The starting design was a minibinder of 63 residues that laid two helices against its target, a putative beta-lactamase-inhibitor-like PepSY-like domain-containing protein from Sphingobacteriaceae.

Target sequence: MKSIKTTAAILIAASTAITVMAQRSIQIPPAVKASFVKAYPAVKVVKWEKEKGDFEAGFKQGRTQMSATFKADGNQLEAETGISATALPASVIAYIKEHYKSAAIKEAAKITKTATGEVNYEAEVKGRDLLFDGAGKFIKIAKD

Starting binder sequence: SFSKEEIRKMMIDMIDDMIDILLSMEENLKKNLDPKDPKVKKAIEILDTRIDELFEMIKGLDQ

Here is the predicted structure of the unmutated complex.
């Protein structure tokens, strides 16, 4: 099963002024808009995507790339925050160095499940997204 | 003689080298050929599948 987080990260990274304008055909439920505005009141530019009944907002807070995923009833499922590679847990960095000799971490993200506070980390290495749990243990490769 | 851990690291290093080779081949195809050509697109897809499998092999050696 493809991760909603992976899809959101790709769409946000590709999100330009053109991509924001291409969202005009997506009907966003009022409950989702209300929840988004309550959670992120300062955000003015949002790219919306719909996936399997869920709604994903791609946006920036300051210079930080972010996404938030909502159910149609407005319940927020998760938030993803772009982070620097140096903000990854030491165990994540150690895993990557041990398994991939000359690997650069191109992008990194912290993913928080809204209902539980459960944290995951994601790091892009050699064109693949590696997923780690909150303790920094490797889980799987997230497929594009 | 090599320890079990040394053998594991040697296998991981070899698989990582294979990943780099396949990524280089993929980059070459994208640079030197038309990526919209169906034959080139198929070759890139095959390389992507093999790269994904190699990543999973490295994960499997972490047991």
């Amino acid at each position: 099963m493809k991760s909603i987080k992976t899809t959101a990260a790709i769409l946000i990274a590709a999100s330009t002024a053109i991509t924001v304008m291409a969202q005009r055909s997506i009907q966003i439920p009022p409950a989702v808009k209300a929840s988004f505005v309550k959670a992120y009141p300062a955000v003015k530019v949002v790219k919306w995507e719909k996936e399997k009944g869920d709604f994903e907002a791609g946006f920036k807070q300051g210079r930080t790339q972010m996404s938030a995923t909502f159910k149609a009833d407005g319940n927020q499922l998760e938030a993803e925050t772009g982070i620097s590679a140096t903000a990854l847990p030491a165990s994540v960095i150690a895993y990557i160095k041990e398994h991939y000799k000359s690997a650069a971490i191109k992008e990194a993200a912290k993913i928080t499940k809204t209902a539980t506070g459960e944290v995951n980390y994601e790091a892009e290495v050699k064109g693949r997204d590696l997923l780690f749990d909150g303790a920094g243990k490797f889980i799987k490769i997230a497929k594009d | 003689s090599f320890s079990k851990e040394e053998i594991r690291k040697m296998m991981i290093d070899m698989i990582d080298d294979m990943i780099d080779i396949l990524l280089s081949m993929e980059e070459n195809l994208k640079k030197n050929l038309d990526p919209k050509d169906p034959k080139v697109k198929k070759a890139i897809e095959i390389l992507d599948t093999r790269i994904d499998e190699l990543f999973e092999m490295i994960k499997g050696l972490d047991q």

On the binder's first helix, R8 formed a salt bridge with target E98, I12 rested on target H99, and D16, D17 and D20 met the target lysines K101 and K126. On the second helix, binder D48 and D52 paired with target R128, while F55, I58, K59 and D62 ran across a target surface that included Y95, H99, Y100, F138 and I141.

All structures and binding effects described here came from computed models of the complex, not from measurements. Each step introduced one or more mutations into the template, meaning the best design up to that point, and was judged against it.

The first step was E56Q, on the binder's second helix, and its predicted binding versus the template was much weaker. E56 had only grazed target I141, yet with glutamine there the binder could no longer be placed on the target with confidence. The mutation removed a negative charge while keeping nearly the same shape. So marginal a contact did not explain so large a loss, and the starting design remained the template.

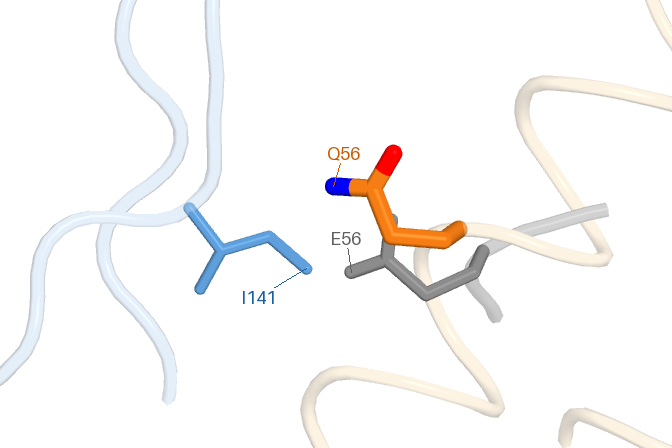
E56Q is shown beside target I141, with the old side chain in gray, the new one in orange and the target residue in blue. In every panel, a dashed line is a polar contact in that particular model; the text goes by what most predictions agree on, which may be fewer bonds.

With F55R, one position earlier, the binder was predicted to hold the target far more loosely. The phenylalanine ring had lain against target Y100, R128 and I141, whereas the arginine variant had no reliable binding geometry. A likely reason was that the mutation replaced nonpolar packing with a positive charge right beside the target's own R128. It was not kept.

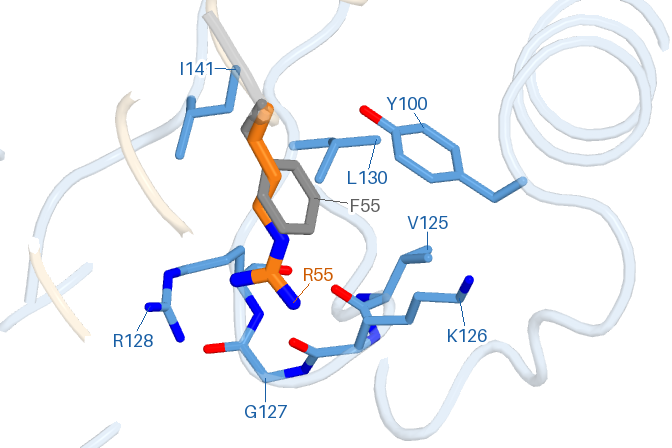
F55R is laid onto the template's pose, among target Y100, K126, R128, L130 and I141.

Against the template, F55Y was predicted to leave a much poorer binder. Tyrosine differs from phenylalanine only by a hydroxyl group, but the packing against target Y100, R128 and I141 gave way to an uncertain placement. The site may have lacked either the room or a hydrogen-bonding partner for a polar tip on the ring. F55 stayed.

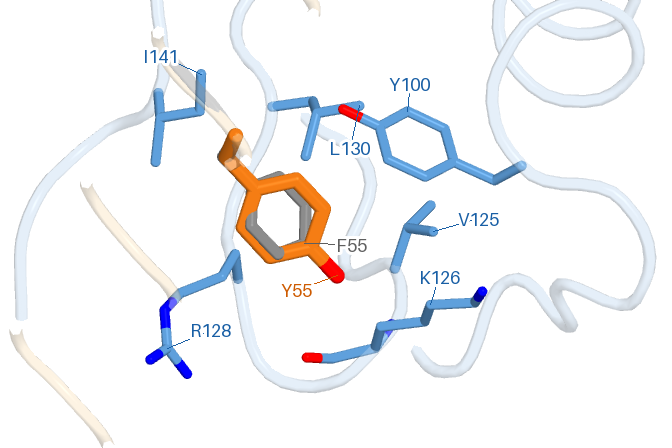
F55Y is overlaid on the template's pose, with target Y100, V125, R128, L130 and I141 around it.

Once L23E was made on the first helix, the modelled interaction was severely undermined. L23 had leaned on target K126, and the variant found no dependable position on the target. A glutamate near a lysine might suggest a salt bridge, but lysine also has a long hydrocarbon stem, which leucine probably suited better. The new charge may also have crowded binder D20, already paired with K126. The template was unchanged.

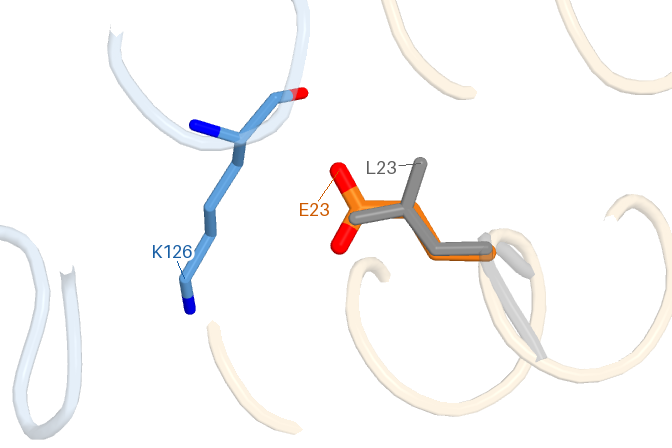
L23E is placed on the template's pose next to target K126.

Relative to the template, K59P, near the end of the second helix, made the predicted interaction stronger. K59 had touched target F138 and hydrogen-bonded to the backbone of target I139. Proline gave up that bond but nestled against both F138 and I141, and binder F55 gained contact with target K126. Proline usually disturbs a helix, but so near the end of the chain the cost may have been small, and its compact nonpolar ring plausibly suited this hydrophobic patch. K59P entered the template.

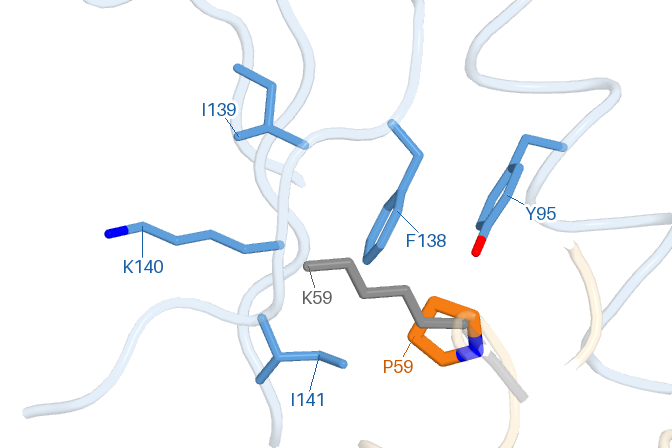
K59P is shown with target Y95, F138, I139, K140 and I141.

The computed binding outcome for I12D, compared with this new template, was a heavy loss. I12, on the first helix, had rested against target H99, and with aspartate no trustworthy complex emerged. A short, charged side chain was presumably a poor cover for the histidine ring, and it may also have been repelled by target E98 nearby. The mutation was discarded.

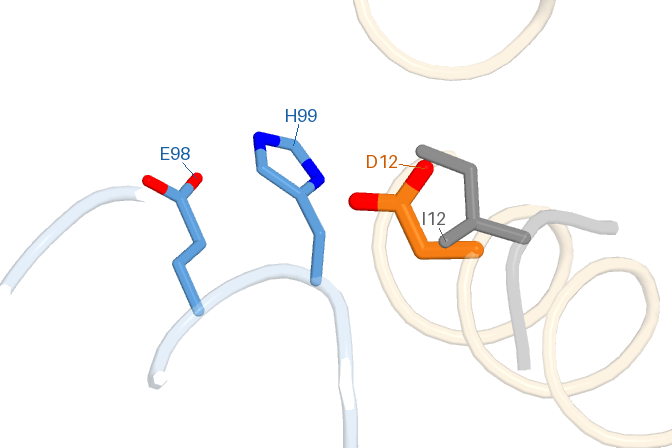
I12D is shown facing target E98 and H99.

For I12L versus the template, predicted binding was about equivalent. Leucine lay against target H99 just as isoleucine had. Together with the previous step, this suggested that position 12 needed a hydrophobic side chain of about this size, while the exact branching mattered little. The template retained I12.

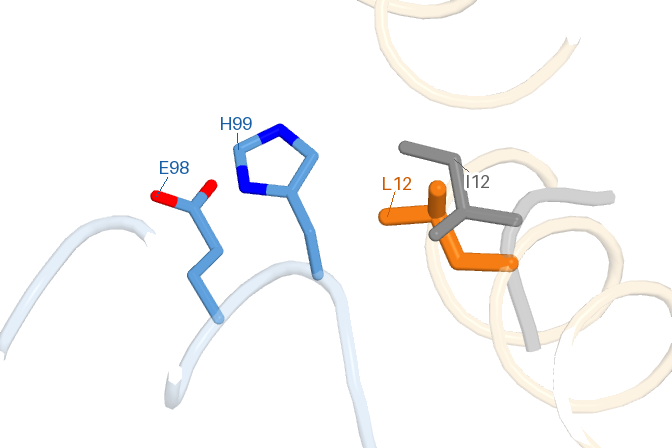
I12L is drawn alongside target E98 and H99.

Carrying F55V, the binder was expected to grip the target much more loosely. In the current template, F55 reached target Y100, K126, R128, L130 and I141, whereas the valine variant could not be positioned with any certainty. Valine is nonpolar, but it was probably too short to span this site, and its branching close to the backbone is also unfavorable in a helix. It was not adopted.

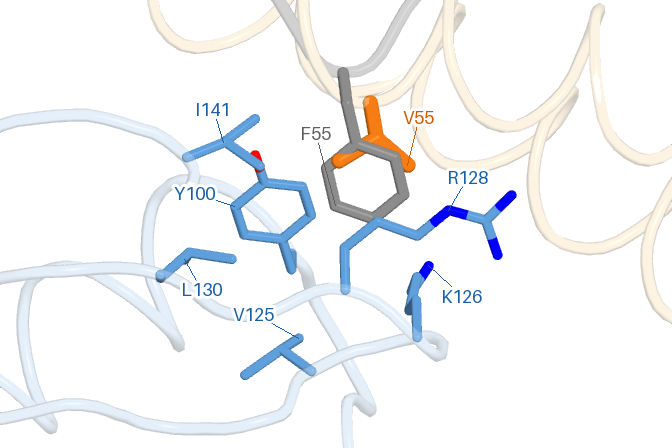
F55V is shown amid target Y100, V125, K126, R128, L130 and I141.

Against the template, the pair E5K and F55Q was predicted to give a far poorer binder. E5, on the first helix, had sat near the like charge of target E98, so lysine could in principle have relieved a repulsion. Glutamine, however, put a polar amide where F55 had packed between target Y100, L130, I141 and their neighbors, and the variant had no convincing binding mode. The earlier results made F55Q the likelier cause, though the two effects were not separated. Neither mutation was kept.

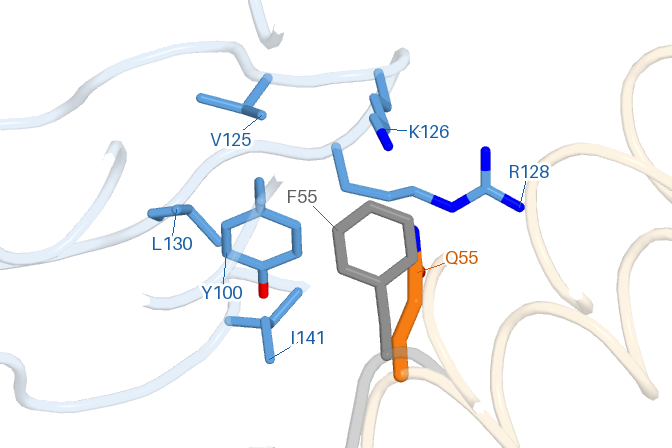
F55Q is superimposed on the template's pose, near target Y100, K126, R128, L130 and I141.

Once K9E and D62P were made together, the computed interaction was badly weakened. K9, on the first helix, had only brushed target E98, while D62, at the end of the second, had touched and hydrogen-bonded to target H99. The variant's placement was unreliable. Glutamate may have repelled E98, and proline has no side-chain group that could replace the bond to H99, so either or both could have been responsible. The template stood.

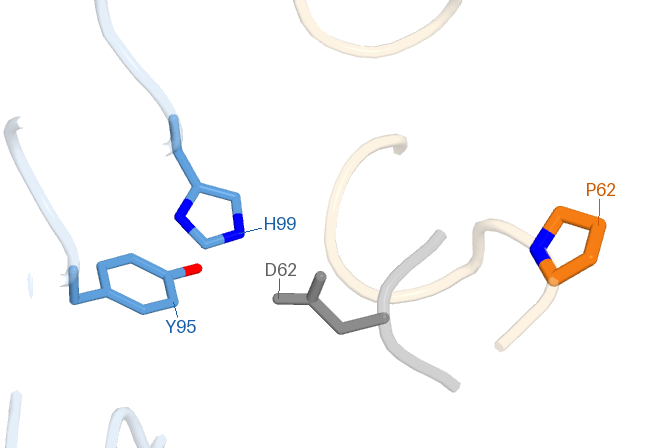
D62P is laid onto the template's pose beside target Y95 and H99.

Relative to the template, D16S on the first helix with D52N on the second made the modelled interaction much weaker. S16 kept the hydrogen bond to the backbone of target K101, but it packed against K101 instead of Y100, and the salt bridge to target K126 became a hydrogen bond. N52 likewise traded a salt bridge with target R128 for a hydrogen bond. A new backbone hydrogen bond from binder F55 to target Y100 did not compensate. Losing both charges against so basic a surface may have been costly, as may the small size of serine, but neither mutation was tested alone. Both were dropped.

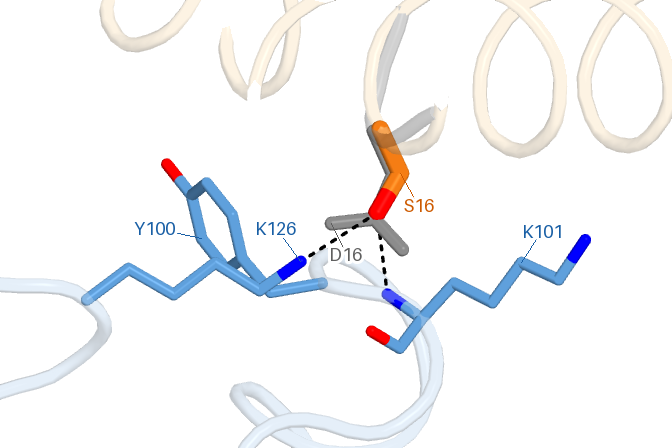
D16S is shown with target Y100, K101 and K126, with the template laid onto the variant's pose.

For I51D, on the second helix, the predicted binding outcome against the template was a large loss. I51 had lain along target R128. The aspartate instead contacted target K143 and formed a salt bridge with it, and the binder shifted, losing both the packing of L23 on target K126 and the salt bridge from D48 to R128. The new ion pair apparently came at the price of contacts that held both helices in place, and I51 was retained.

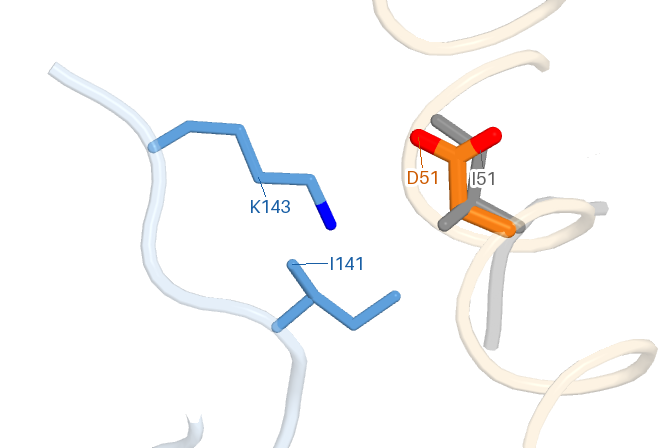
I51D is shown near target I141 and K143, with the template overlaid on the variant's pose.

For D16N with E56Q versus the template, predicted binding was stronger. N16 hydrogen-bonded to the backbone of target H99 instead of K101, packed against both Y100 and K101, and held target K126 by a hydrogen bond in place of a salt bridge. E56 had paired with target K143 in this template, whereas Q56 rested on target I141. Binder F55 also gained a backbone hydrogen bond to target Y100. Unlike aspartate, asparagine can donate a side-chain hydrogen bond to a backbone carbonyl, which may have improved the fit, although this step could not divide the credit. E56Q alone had fared very badly in the starting design, so its effect seemed to depend on context. Both mutations joined K59P in the template.

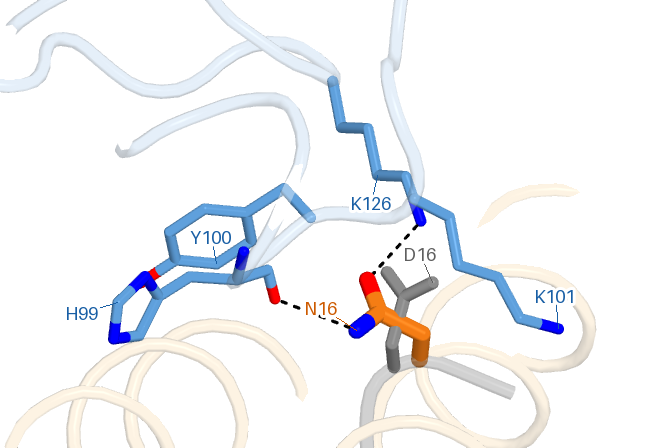
D16N is drawn with target H99, Y100, K101 and K126.

With F55M, the binder was predicted to hold the target more tightly. Methionine preserved the backbone hydrogen bond to target Y100 and the packing against Y100, K126, R128 and I141, though not the contact with L130. Binder I19 now reached target K126, while N16 lost its hydrogen bond to that lysine. Methionine is longer than valine and lacks the charge or polar tip of arginine, glutamine and tyrosine. Being more flexible than phenylalanine, it may have filled the site while letting the helices settle more comfortably. F55M was carried forward.

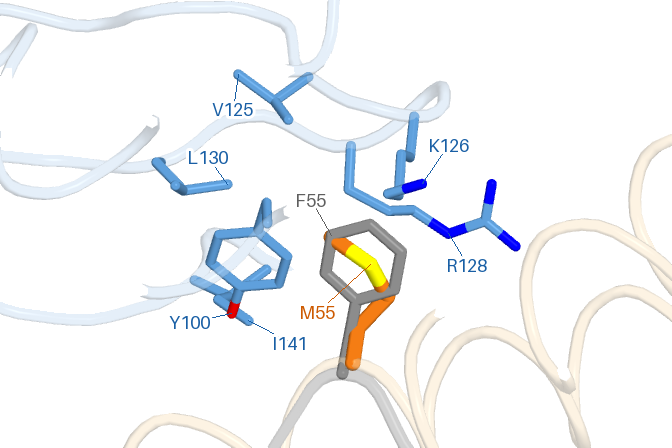
F55M is shown among target Y100, V125, K126, R128, L130 and I141.

Against that template, the reversion N16D was predicted to leave a poorer binder. Aspartate recovered the salt bridge with target K126 and bonded to the backbone of target K101 instead of H99. Binder D13 gained contact with K101, and P59 with target I141. However, I19 and M55 both came away from K126, and M55 lost its backbone hydrogen bond to target Y100. This step isolated position 16, and suggested that the fit allowed by asparagine was worth more than the salt bridge. N16 stayed.

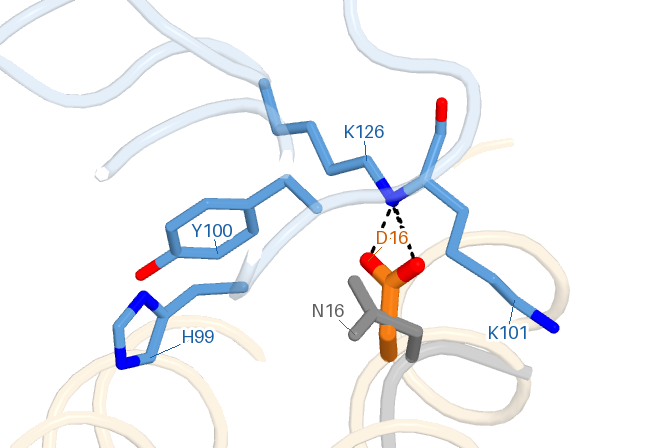
N16D is shown beside target H99, Y100, K101 and K126.

Once N16D and Q56E were made together, the modelled interaction was undermined. D16 made the same contacts as in the previous step, and binder I19 and M55 suffered the same losses. E56 kept the contact with target I141 and added a salt bridge to target K143, but this did not rescue the design. The loss resembled that from N16D alone, which pointed to position 16 as the more important of the two here. Neither reversion was kept.

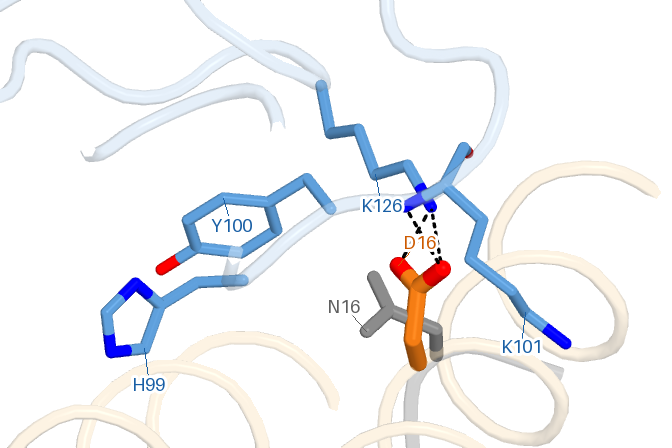
N16D, from the variant that also carried Q56E, is shown with target H99, Y100, K101 and K126.

The best design overall therefore carried D16N, F55M, E56Q and K59P. It was predicted to bind far better than the starting design, and its interface was modelled with confidence.

Final binder sequence: SFSKEEIRKMMIDMINDMIDILLSMEENLKKNLDPKDPKVKKAIEILDTRIDELMQMIPGLDQ

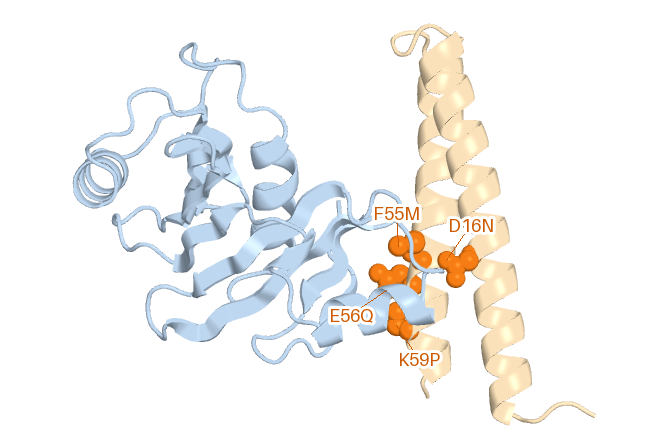
The whole final complex is shown with the target in pale blue, the binder in pale orange and the side chains that differ from the start as orange spheres.

For this target, the predictions favored a nonpolar center bordered by acidic side chains. Binder position 55, facing target Y100, K126, R128 and I141, called for a large nonpolar residue, with methionine ahead of phenylalanine. Around it, the models preferred isoleucine or leucine at 12 against target H99, leucine at 23 against target K126, isoleucine at 51 against target R128, and proline at 59 against target F138. At 16 they favored asparagine, bonded to the target backbone, while the case for glutamine at 56 remained unproven. At the border, binder D17, D20, D48 and D52 kept their salt bridges to target K101, K126 and R128, and binder R8 and D62 held target E98 and H99, although none of these binder residues was tested alone.

The predictions argued against charged, polar or short side chains at 55, and against acids at 12, 23 or 51, even where a target lysine or arginine lay close by. An added salt bridge did not improve predicted binding when the surrounding packing was lost with it.